# Editing a nanobody against an ArsR/SmtB family transcription factor

The binder covered a surface made of helices and an exposed strand on an ArsR/SmtB family transcription factor from Clostridiaceae. Structures and outcomes throughout were computed by a predictive model, and none was measured experimentally.

Target sequence: MSDKKVRTLTTMEEIKAISDPYRYRILKCFSDIKNPATVKQIADTLGEVPAKVYYHVKKLEKVGILRLSHTEEINGIIAKYYELVADSFDIKSTKEVEEPIKKLMLSESQKIIAEVFDNAKAEFLNQIDKYSNVTTKGEGDVRAASIYCSDDELLEFNNYINKFIDKHQKAGEDKEIKKYNVFFNLYRTVD

Starting nanobody: QVQLQESGGGLVQAGGSLRLSCAASGRTSEIKLMGWFRQAPGKEREFVATVLVTLNITVYADFVKGRFTLSRDNAKNMVYLQMNSLKPEDTAVYYCGASRLALLLTPHAGNVYWGQGTQVTVSS

A model of the two together, with the target as the first chain:
């Protein structure tokens, strides 16, 4: 394993290339594999069409974020293996590059949030399926509501929920202690 | 459930150097962004340098001009800020920030954690 390499990105072309959410997914895939990889290997990992991935890999190669590592002949076909040029990337934030970087960060945050929602949804639906063999009601609930309160009232509510969760994080040895899963989403609407 | 501890602040003469450290503890495996922010008296908190953890993409504020370097300890969820060529205008309380949502810069970001802050004072 080589020592840590850092690449500083200085042009808008380079920064826009790495800041594109789809190309960011491709780069993360190369990073996770940790060895030179073909476009087909990346596409298979992402569940994407190879031609689409190839287009973006060539864009990343053009700006020097990916490079061709080597080629291999496999059954008469030339396989091209690509790799990241560095272990990390430094960007100097100027006013011109602020918006692409904010958009990348927002996109990455939305993916994380969606995964949290998807996992909570899947787990609850799986539990409901198990409940079909039981006549008991009230073992789970779903509520969606709009509330109207002051910032202080909302803070008080948040503090209560957080304290309750913090106090009840231990699995109990008492047979009366049961595991409940809680999913909670609270946010302010803006016009 | 993430706690941040900052260290390394202090008084230094202009042109000097300081190294700030931030240790994250608790449920740190889901941290997606860490970084440094600063706040001078009477001013809003401004970003200094942040790192997107998954690809180690570090973004530096324009005023840094190569004087500061953010680095990470691979094993410990620690972030450092090496500050060189310090100027009196760098005087501020420096805060470590971390987020599970890759966002520290907006008020509606998810779980955002802040340290207590450490004072950096640069004398002329």
């Amino acid at each position: 394993m080589s020592d840590k390499k850092v690449r500083t990105l200085t042009t808008m072309e380079e920064i826009k290339a790495i800041s594109d959410p789809y190309r960011y997914r491709i780069l993360k895939c190369f990073s996770d594999i940790k060895n030179p990889a073909t476009v087909k290997q990346i596409a298979d990992t992402l569940g994407e069409v190879p031609a689409k991935v190839y287009y973006h890999v060539k864009k990343l190669e053009k700006v020097g974020i990916l490079r061709l590592s080597h080629t291999e002949e496999i059954n008469g076909i030339i396989a091209k293996y690509y790799e990241l040029v560095a272990d990390s990337f430094d960007i100097k934030s100027t006013k011109e590059v602020e918006e692409p970087i904010k958009k990348l960060m927002l996109s990455e945050s939305q993916k994380i949030i969606a995964e949290v929602f998807d996992n909570a949804k899947a787990e609850f639906l799986n539990q409901i399926d198990k409940y079909s063999n039981v006549t008991t009601k009230g073992e789970g609930d779903v509520r969606a509501a709009s509330i109207y309160c002051s910032d202080d009232e909302l803070l008080e509510f948040n503090n209560y929920i957080n304290k309750f969760i913090d106090k009840h994080q231990k699995a109990g040895e008492d047979k009366e202690i049961k595991k409940y899963n809680v999913f909670f989403n609270l946010y302010r609407t803006v016009d | 459930q993430v706690q941040l501890q900052e260290s390394g602040g202090g008084l230094v003469q202009a042109g000097g150097s300081l190294r700030l450290s931030c240790a994250a503890s608790g449920r740190t495996s889901e941290i997606k962004l860490m970084g440094w922010f600063r706040q001078a008296p009477g001013k809003e908190r401004e970003f200094v340098a942040t790192v997107l953890v998954t690809l180690n993409i570090t973004v530096y504020a324009d005023f840094v001009k190569g004087r500061f370097t953010l680095s990470r300890d691979n094993a410990k969820n620690m972030v450092y800020l090496q500050m060189n060529s310090l100027k009196p205008e760098d005087t501020a309380v420096y805060y470590c920030g971390a987020s599970r949502l890759a966002l520290l810069l907006t008020p509606h970001a998810g779980n955002v954690y802040w340290g207590q802050g450490t004072q950096v004072t640069v004398s002329s």

Numbering runs sequentially along each chain, without an antibody scheme. Initially, the binder's CDR2 and adjoining framework paired with the target backbone at Phe89, Ile91 and Ser93, while CDR2 side chains met the target patch around Ile18, Tyr24, Leu27 and Lys28. CDR1 and CDR3 lay against the target helix spanning Met105 to Ile113. Each variant was made from, and compared with, the best design so far, called the template.

## L101I

L101I, in CDR3, was predicted to destabilize the complex. Leucine had packed against target Ile112 and Ile113, whereas isoleucine met only Ser109, and binder Leu103 lost target Met105. Branching nearer the backbone probably kept the side chain from reaching its hydrophobic partners.

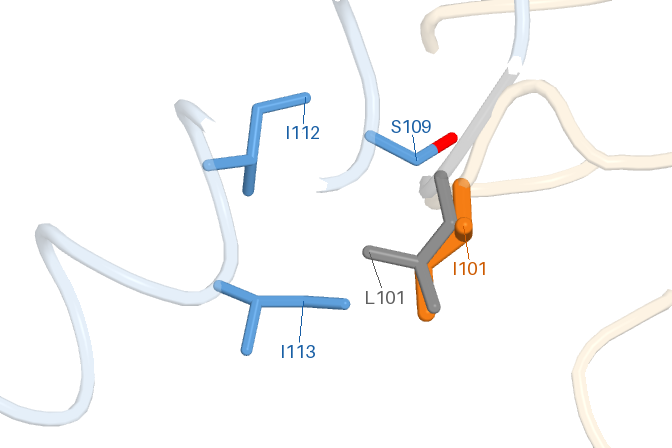
L101I beside target Ser109, Ile112 and Ile113, with the old side chain gray, the new one orange and target residues blue. Throughout, dashed lines are the polar contacts of just the one model drawn; the text counts only contacts that most of the models share.

## V59Q

V59Q, in CDR2, gave a predicted loss. Valine had rested against target Ser93; glutamine could not be placed reliably, leaving the cause uncertain.

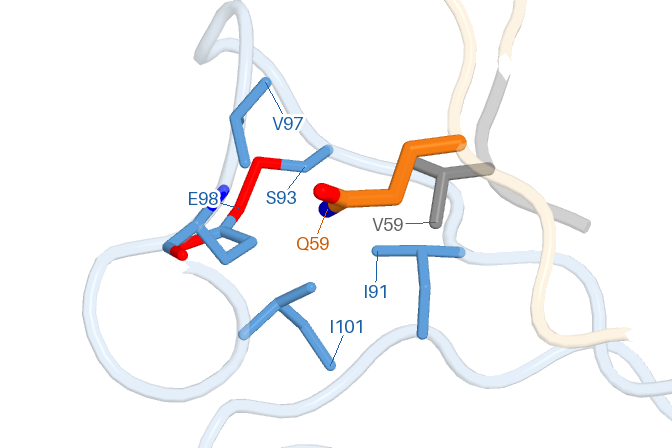
V59Q with target Ile91, Ser93 and Ile101.

## T58I

The CDR2 edit T58I was a predicted gain and entered the template. Isoleucine kept threonine's backbone hydrogen bonds to target Phe89 and Ile91 and added packing against Asp90, although binder Leu55 lost target Lys28. Both side chains are beta-branched and suit strands, so the larger one plausibly added contact without disturbing the pairing.

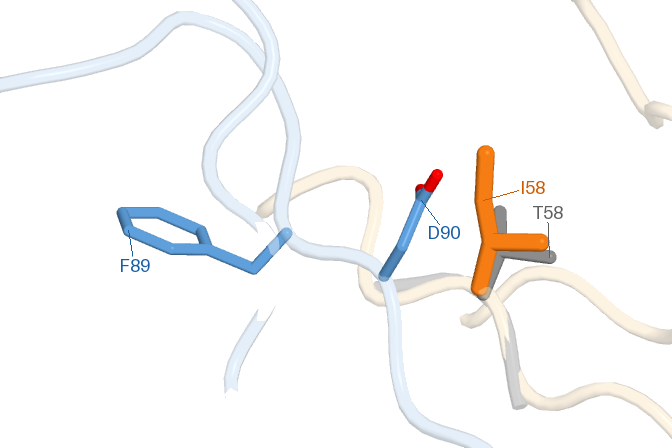
T58I beside target Phe89 and Asp90.

## A102P

A102P, in CDR3, was predicted to stabilize the complex and was kept. Alanine had touched target Met105 and Glu108 and made a backbone hydrogen bond to Ser109. Proline gave up that bond and Met105, packing instead against Glu108, Ser109 and Ile112. Binder Leu55 regained target Lys28, and binder His108 reached target Leu155. The ring may have stiffened the loop in a shape that suited the helix.

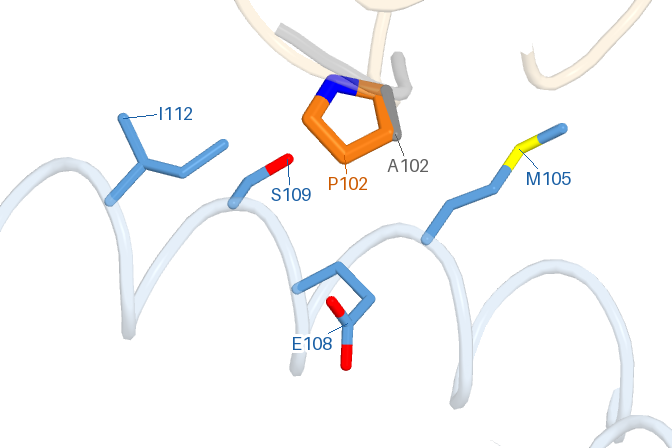
A102P with target Met105, Glu108, Ser109 and Ile112.

## T54V, I57A and L103N

Together, T54V, I57A and L103N brought a large predicted loss. In the template, binder Thr54 touched target Lys28, Ile57 met target Ile18, Tyr24 and Ile91, and Leu103 met target Met105, Leu106 and Ser109. None of the replacements was modelled with confidence. Removing hydrophobic bulk from both CDR2 and CDR3 was a likely cause, though no edit was isolated.

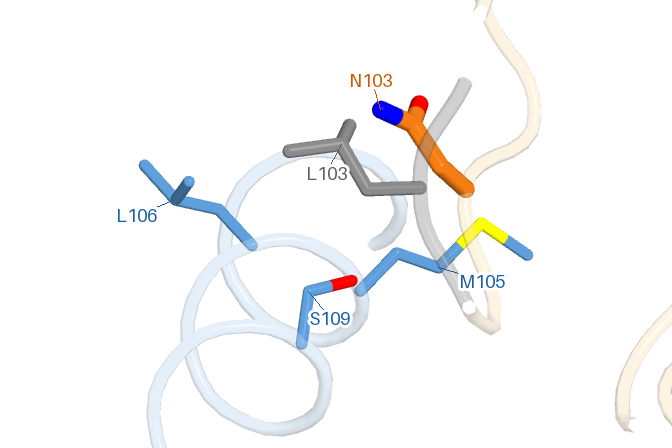
L103N beside target Met105, Leu106 and Ser109.

## V59Q on the updated template

On this template, V59Q was predicted to destabilize the complex. Glutamine replaced valine's packing on target Ser93 with a hydrogen bond, while binder Leu55 and His108 lost target Lys28 and Leu155, respectively. Both tests suggested that compact, nonpolar valine suited this position better.

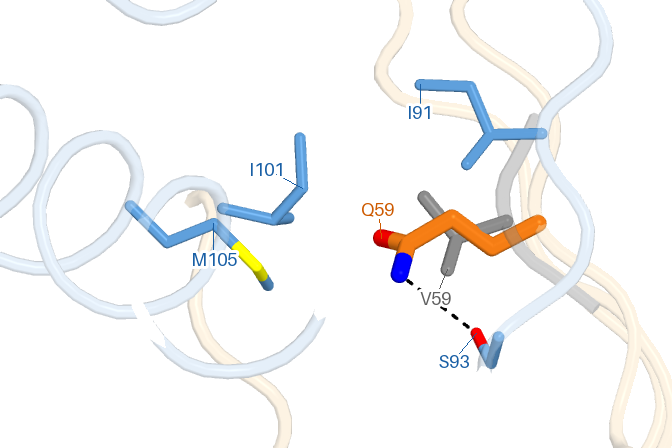
V59Q with target Ile91, Ser93, Ile101 and Met105.

## L55Y

L55Y, in CDR2, was predicted to destabilize the complex severely. Leucine had sat against target Tyr24, Leu27 and Lys28; tyrosine kept only Tyr24 and reached Ser31, Leu84 and Phe89. Binder Ile57 lost target Ile91, and His108 lost target Leu155. The ring may have been too bulky to fit without shifting its neighbors.

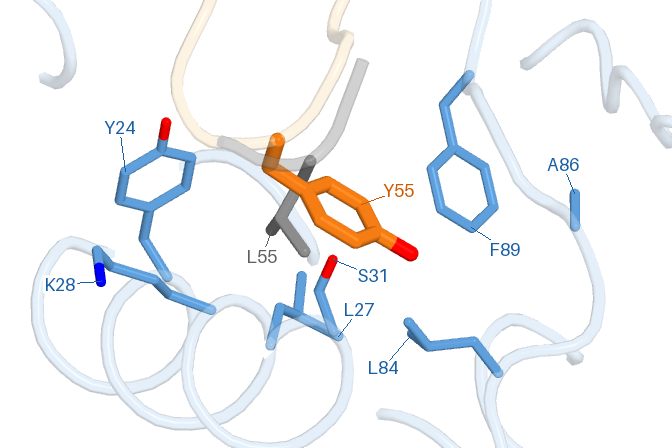
L55Y among target Tyr24, Leu27, Lys28, Ser31, Leu84 and Phe89.

## L33S and L55G

A large predicted loss followed L33S with L55G. In CDR1, Leu33 had only grazed target Met105, and serine made no lasting contact. Glycine merely brushed the target patch that Leu55 had filled. New hydrogen bonds elsewhere, to target Tyr24 and Asp166, did not compensate. The emptied patch was the likelier cause, but the edits were not separated.

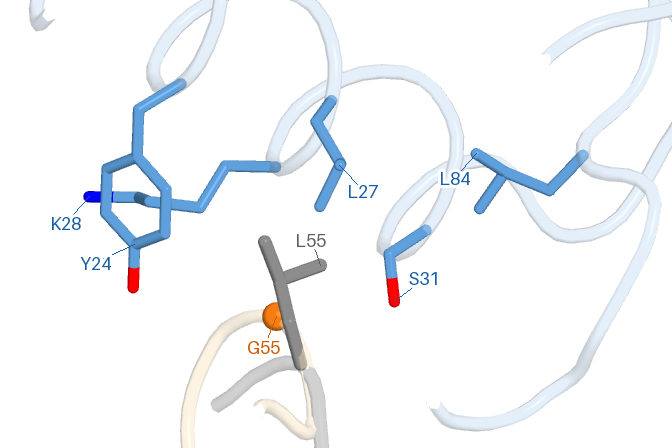
L55G with target Tyr24, Leu27 and Lys28.

## L55I

L55I left predicted stability essentially unchanged, and the template stood. Isoleucine retained target Tyr24, Leu27 and Lys28, although CDR3 lost some packing. This patch apparently tolerated a different aliphatic shape.

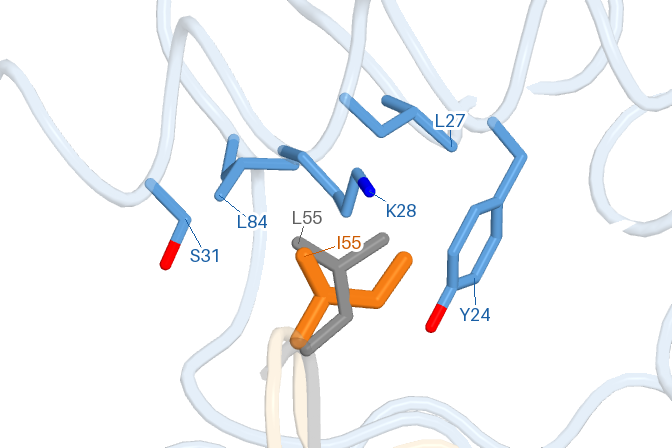
L55I against target Tyr24, Leu27 and Lys28.

## T54E and L55W

Pairing T54E with L55W produced a predicted loss. Glutamate kept threonine's packing on target Lys28 and added a salt bridge to it. Tryptophan held target Tyr24 and Leu27 but left Lys28, extending to Ser31, Leu84 and Phe89. Its resemblance to the tyrosine variant suggested that aromatic bulk outweighed any benefit from the charge pair.

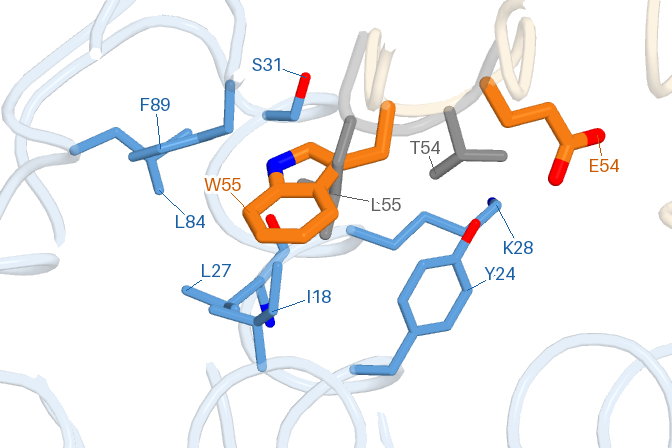
T54E and L55W with target Tyr24, Leu27, Lys28, Ser31 and Phe89.

## L55V

L55V was neutral for predicted stability and was not adopted here. Valine preserved leucine's partners and added target Phe89. Binder Thr54 gained a backbone hydrogen bond to target Ser31, while CDR3 lost target Leu106 and Leu155. A smaller branched side chain seemed sufficient.

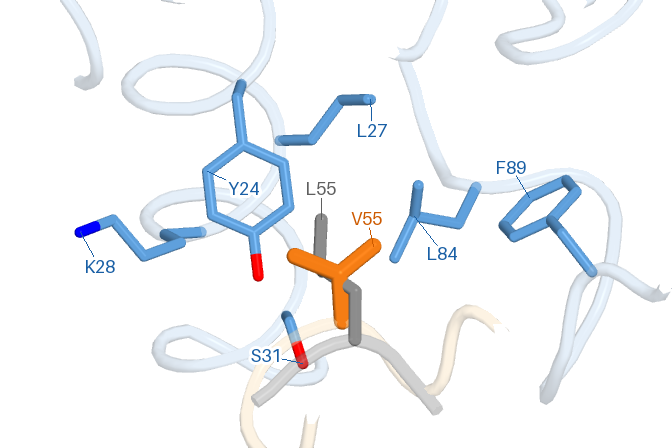
L55V with target Tyr24, Leu27, Lys28 and Phe89.

## I57D, L101M and L103H

The combination of I57D, L101M and L103H was predicted to destabilize the complex greatly. Binder Ile57 had filled the patch by target Ile18, and both leucines had lined the target helix; their replacements had no dependable placement. Burying aspartate among nonpolar groups is costly and could have contributed, but individual effects remained unknown.

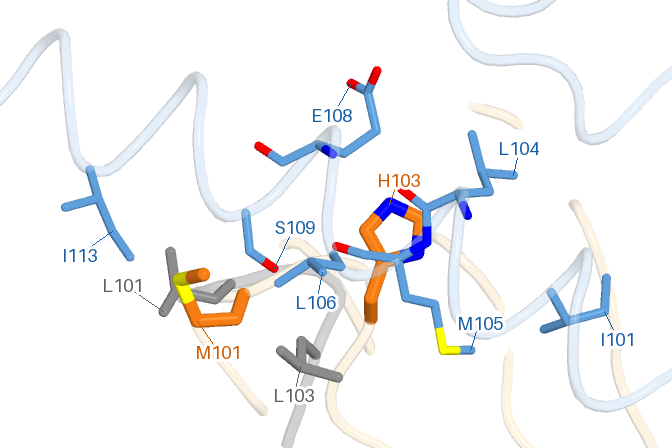
L101M and L103H, laid onto the earlier design's pose, near target Met105, Leu106, Ser109 and Ile113.

## R100K

With R100K, in CDR3, there was no appreciable predicted change, so arginine stayed. Both residues only skimmed target Ile112, consistent with a peripheral position tolerating either positive side chain.

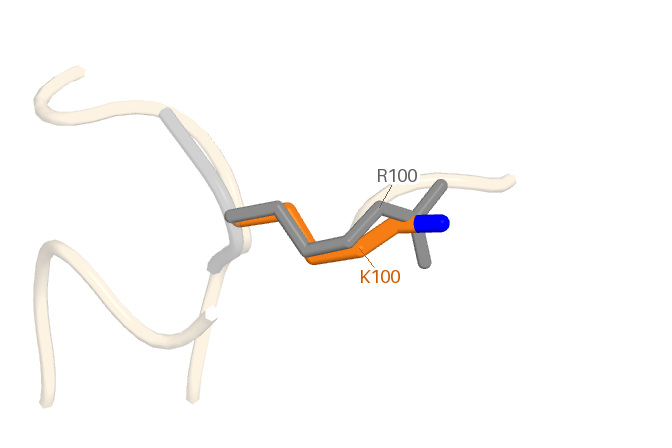
R100K, with no target residue close enough to be drawn.

## L52M and T54D

L52M and T54D, both in CDR2, yielded a predicted gain and were carried forward. Methionine kept leucine's contact with target Met105 and added Leu104. Aspartate retained packing on target Lys28 and formed a salt bridge with it, despite lying near the like-charged target Glu108. Binder Ile57 and Leu103 lost target Ile91 and Leu106, respectively. Either methionine's flexible reach or the charge pair could have supplied the benefit.

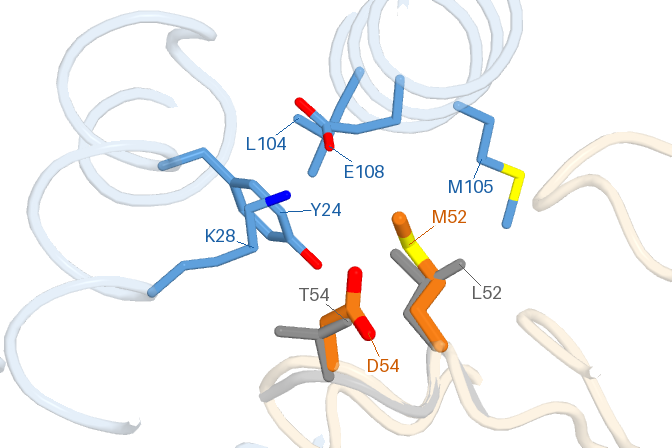
L52M and T54D with target Lys28, Leu104, Met105 and Glu108.

## R27A, K32I and I58D

R27A, K32I and I58D together caused a steep predicted loss. In CDR1, Arg27 had hydrogen-bonded to target Gln169 and Lys32 had lain against target Ile112; binder Ile58 had paired with the target strand. The new positions were all uncertain. Aspartate favors strands poorly and might have repelled target Asp90, but the CDR1 edits could also have mattered.

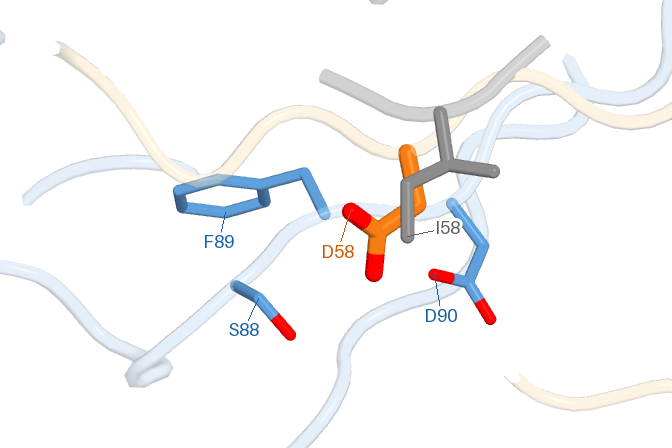
I58D beside target Ser88, Phe89 and Asp90.

## M34V, L55V and T106G

M34V, L55V and T106G were jointly predicted to stabilize the complex and joined the template. Binder positions 34 and 106 had no persistent target contact before or after, and Val55 kept leucine's partners. Binder Asp54 lost its salt bridge and its proximity to target Glu108, gaining a backbone hydrogen bond to target Ser31. Binder Leu103 regained target Leu106 and made a backbone hydrogen bond to Ser109. Since L55V alone had been neutral on an earlier template, indirect effects on loop shape were plausible.

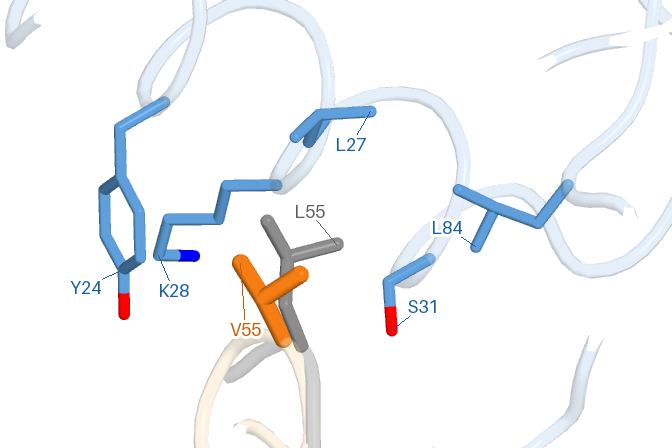
L55V with target Tyr24, Leu27, Lys28 and Ser31.

## L33H and I57Y

L33H with I57Y registered a predicted loss. Binder position 33 remained without steady contact. Tyrosine kept isoleucine's partners, added target Phe89 and Leu104, and hydrogen-bonded to the backbone of target Ile18. However, binder Lys32 and Pro102 lost target Ile112, and Pro102 moved from target Glu108 to Met105. Either edit may have shifted the loops along the helix.

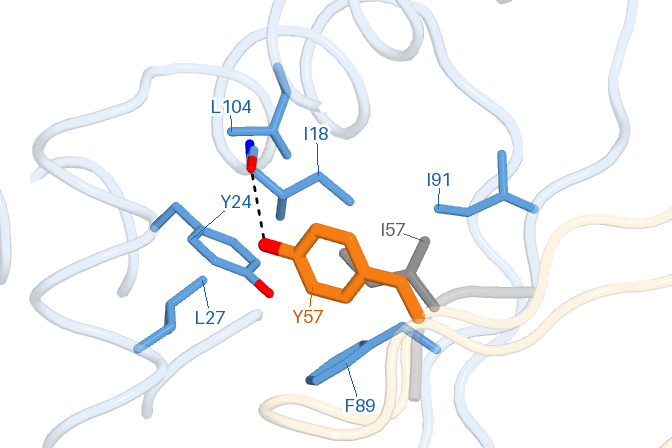
I57Y among target Ile18, Tyr24, Phe89, Ile91 and Leu104.

## I57P

For I57P, the predicted loss was large. Isoleucine had packed against target Ile18, Tyr24 and Ile91, while proline could not be located with confidence. Its ring probably both reduced that packing and distorted the backbone beside the strand pairing.

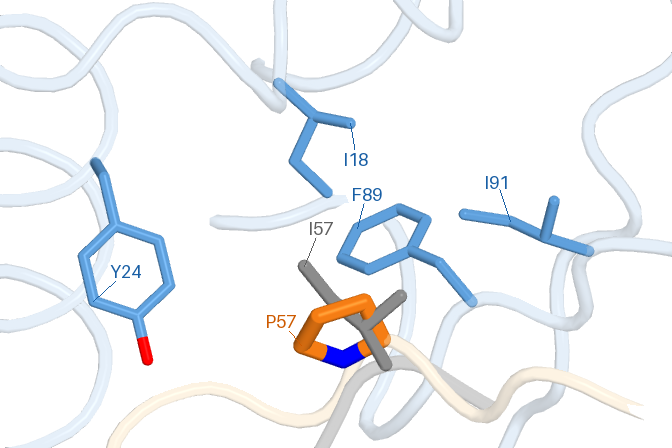
I57P with target Ile18, Tyr24, Phe89 and Ile91.

## What the predictions favor

The best design carried M34V, L52M, T54D, L55V, T58I, A102P and T106G. It was predicted to form a far more stable complex than the starting nanobody, with a confidently modelled interface.

Final nanobody: QVQLQESGGGLVQAGGSLRLSCAASGRTSEIKLVGWFRQAPGKEREFVATVMVDVNIIVYADFVKGRFTLSRDNAKNMVYLQMNSLKPEDTAVYYCGASRLPLLLGPHAGNVYWGQGTQVTVSS

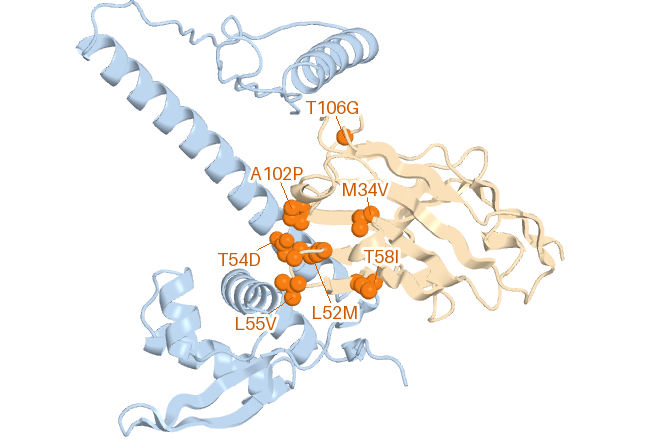
The final complex, with the target pale blue, the binder pale orange and side chains that differ from the start as orange spheres.

The predictions favored backbone pairing with target Phe89, Ile91 and Ser93 through binder positions 56, 58 and 60, with isoleucine at 58 and valine at 59. The patch around target Tyr24 suited aliphatic side chains: leucine, isoleucine or valine at binder 55, and isoleucine at 57. Along the target helix, they favored binder Leu101 and Pro102 and retained Leu103. Binder Met52 and Asp54 helped as a pair, although the salt bridge did not persist.

The models argued against aromatics or glycine at binder 55, proline at 57, glutamine at 59, isoleucine at 101, and polar replacements at 57, 58 or 103, with several of these judged only in combination. Extra contacts or hydrogen bonds did not reliably bring a predicted gain when existing packing was lost.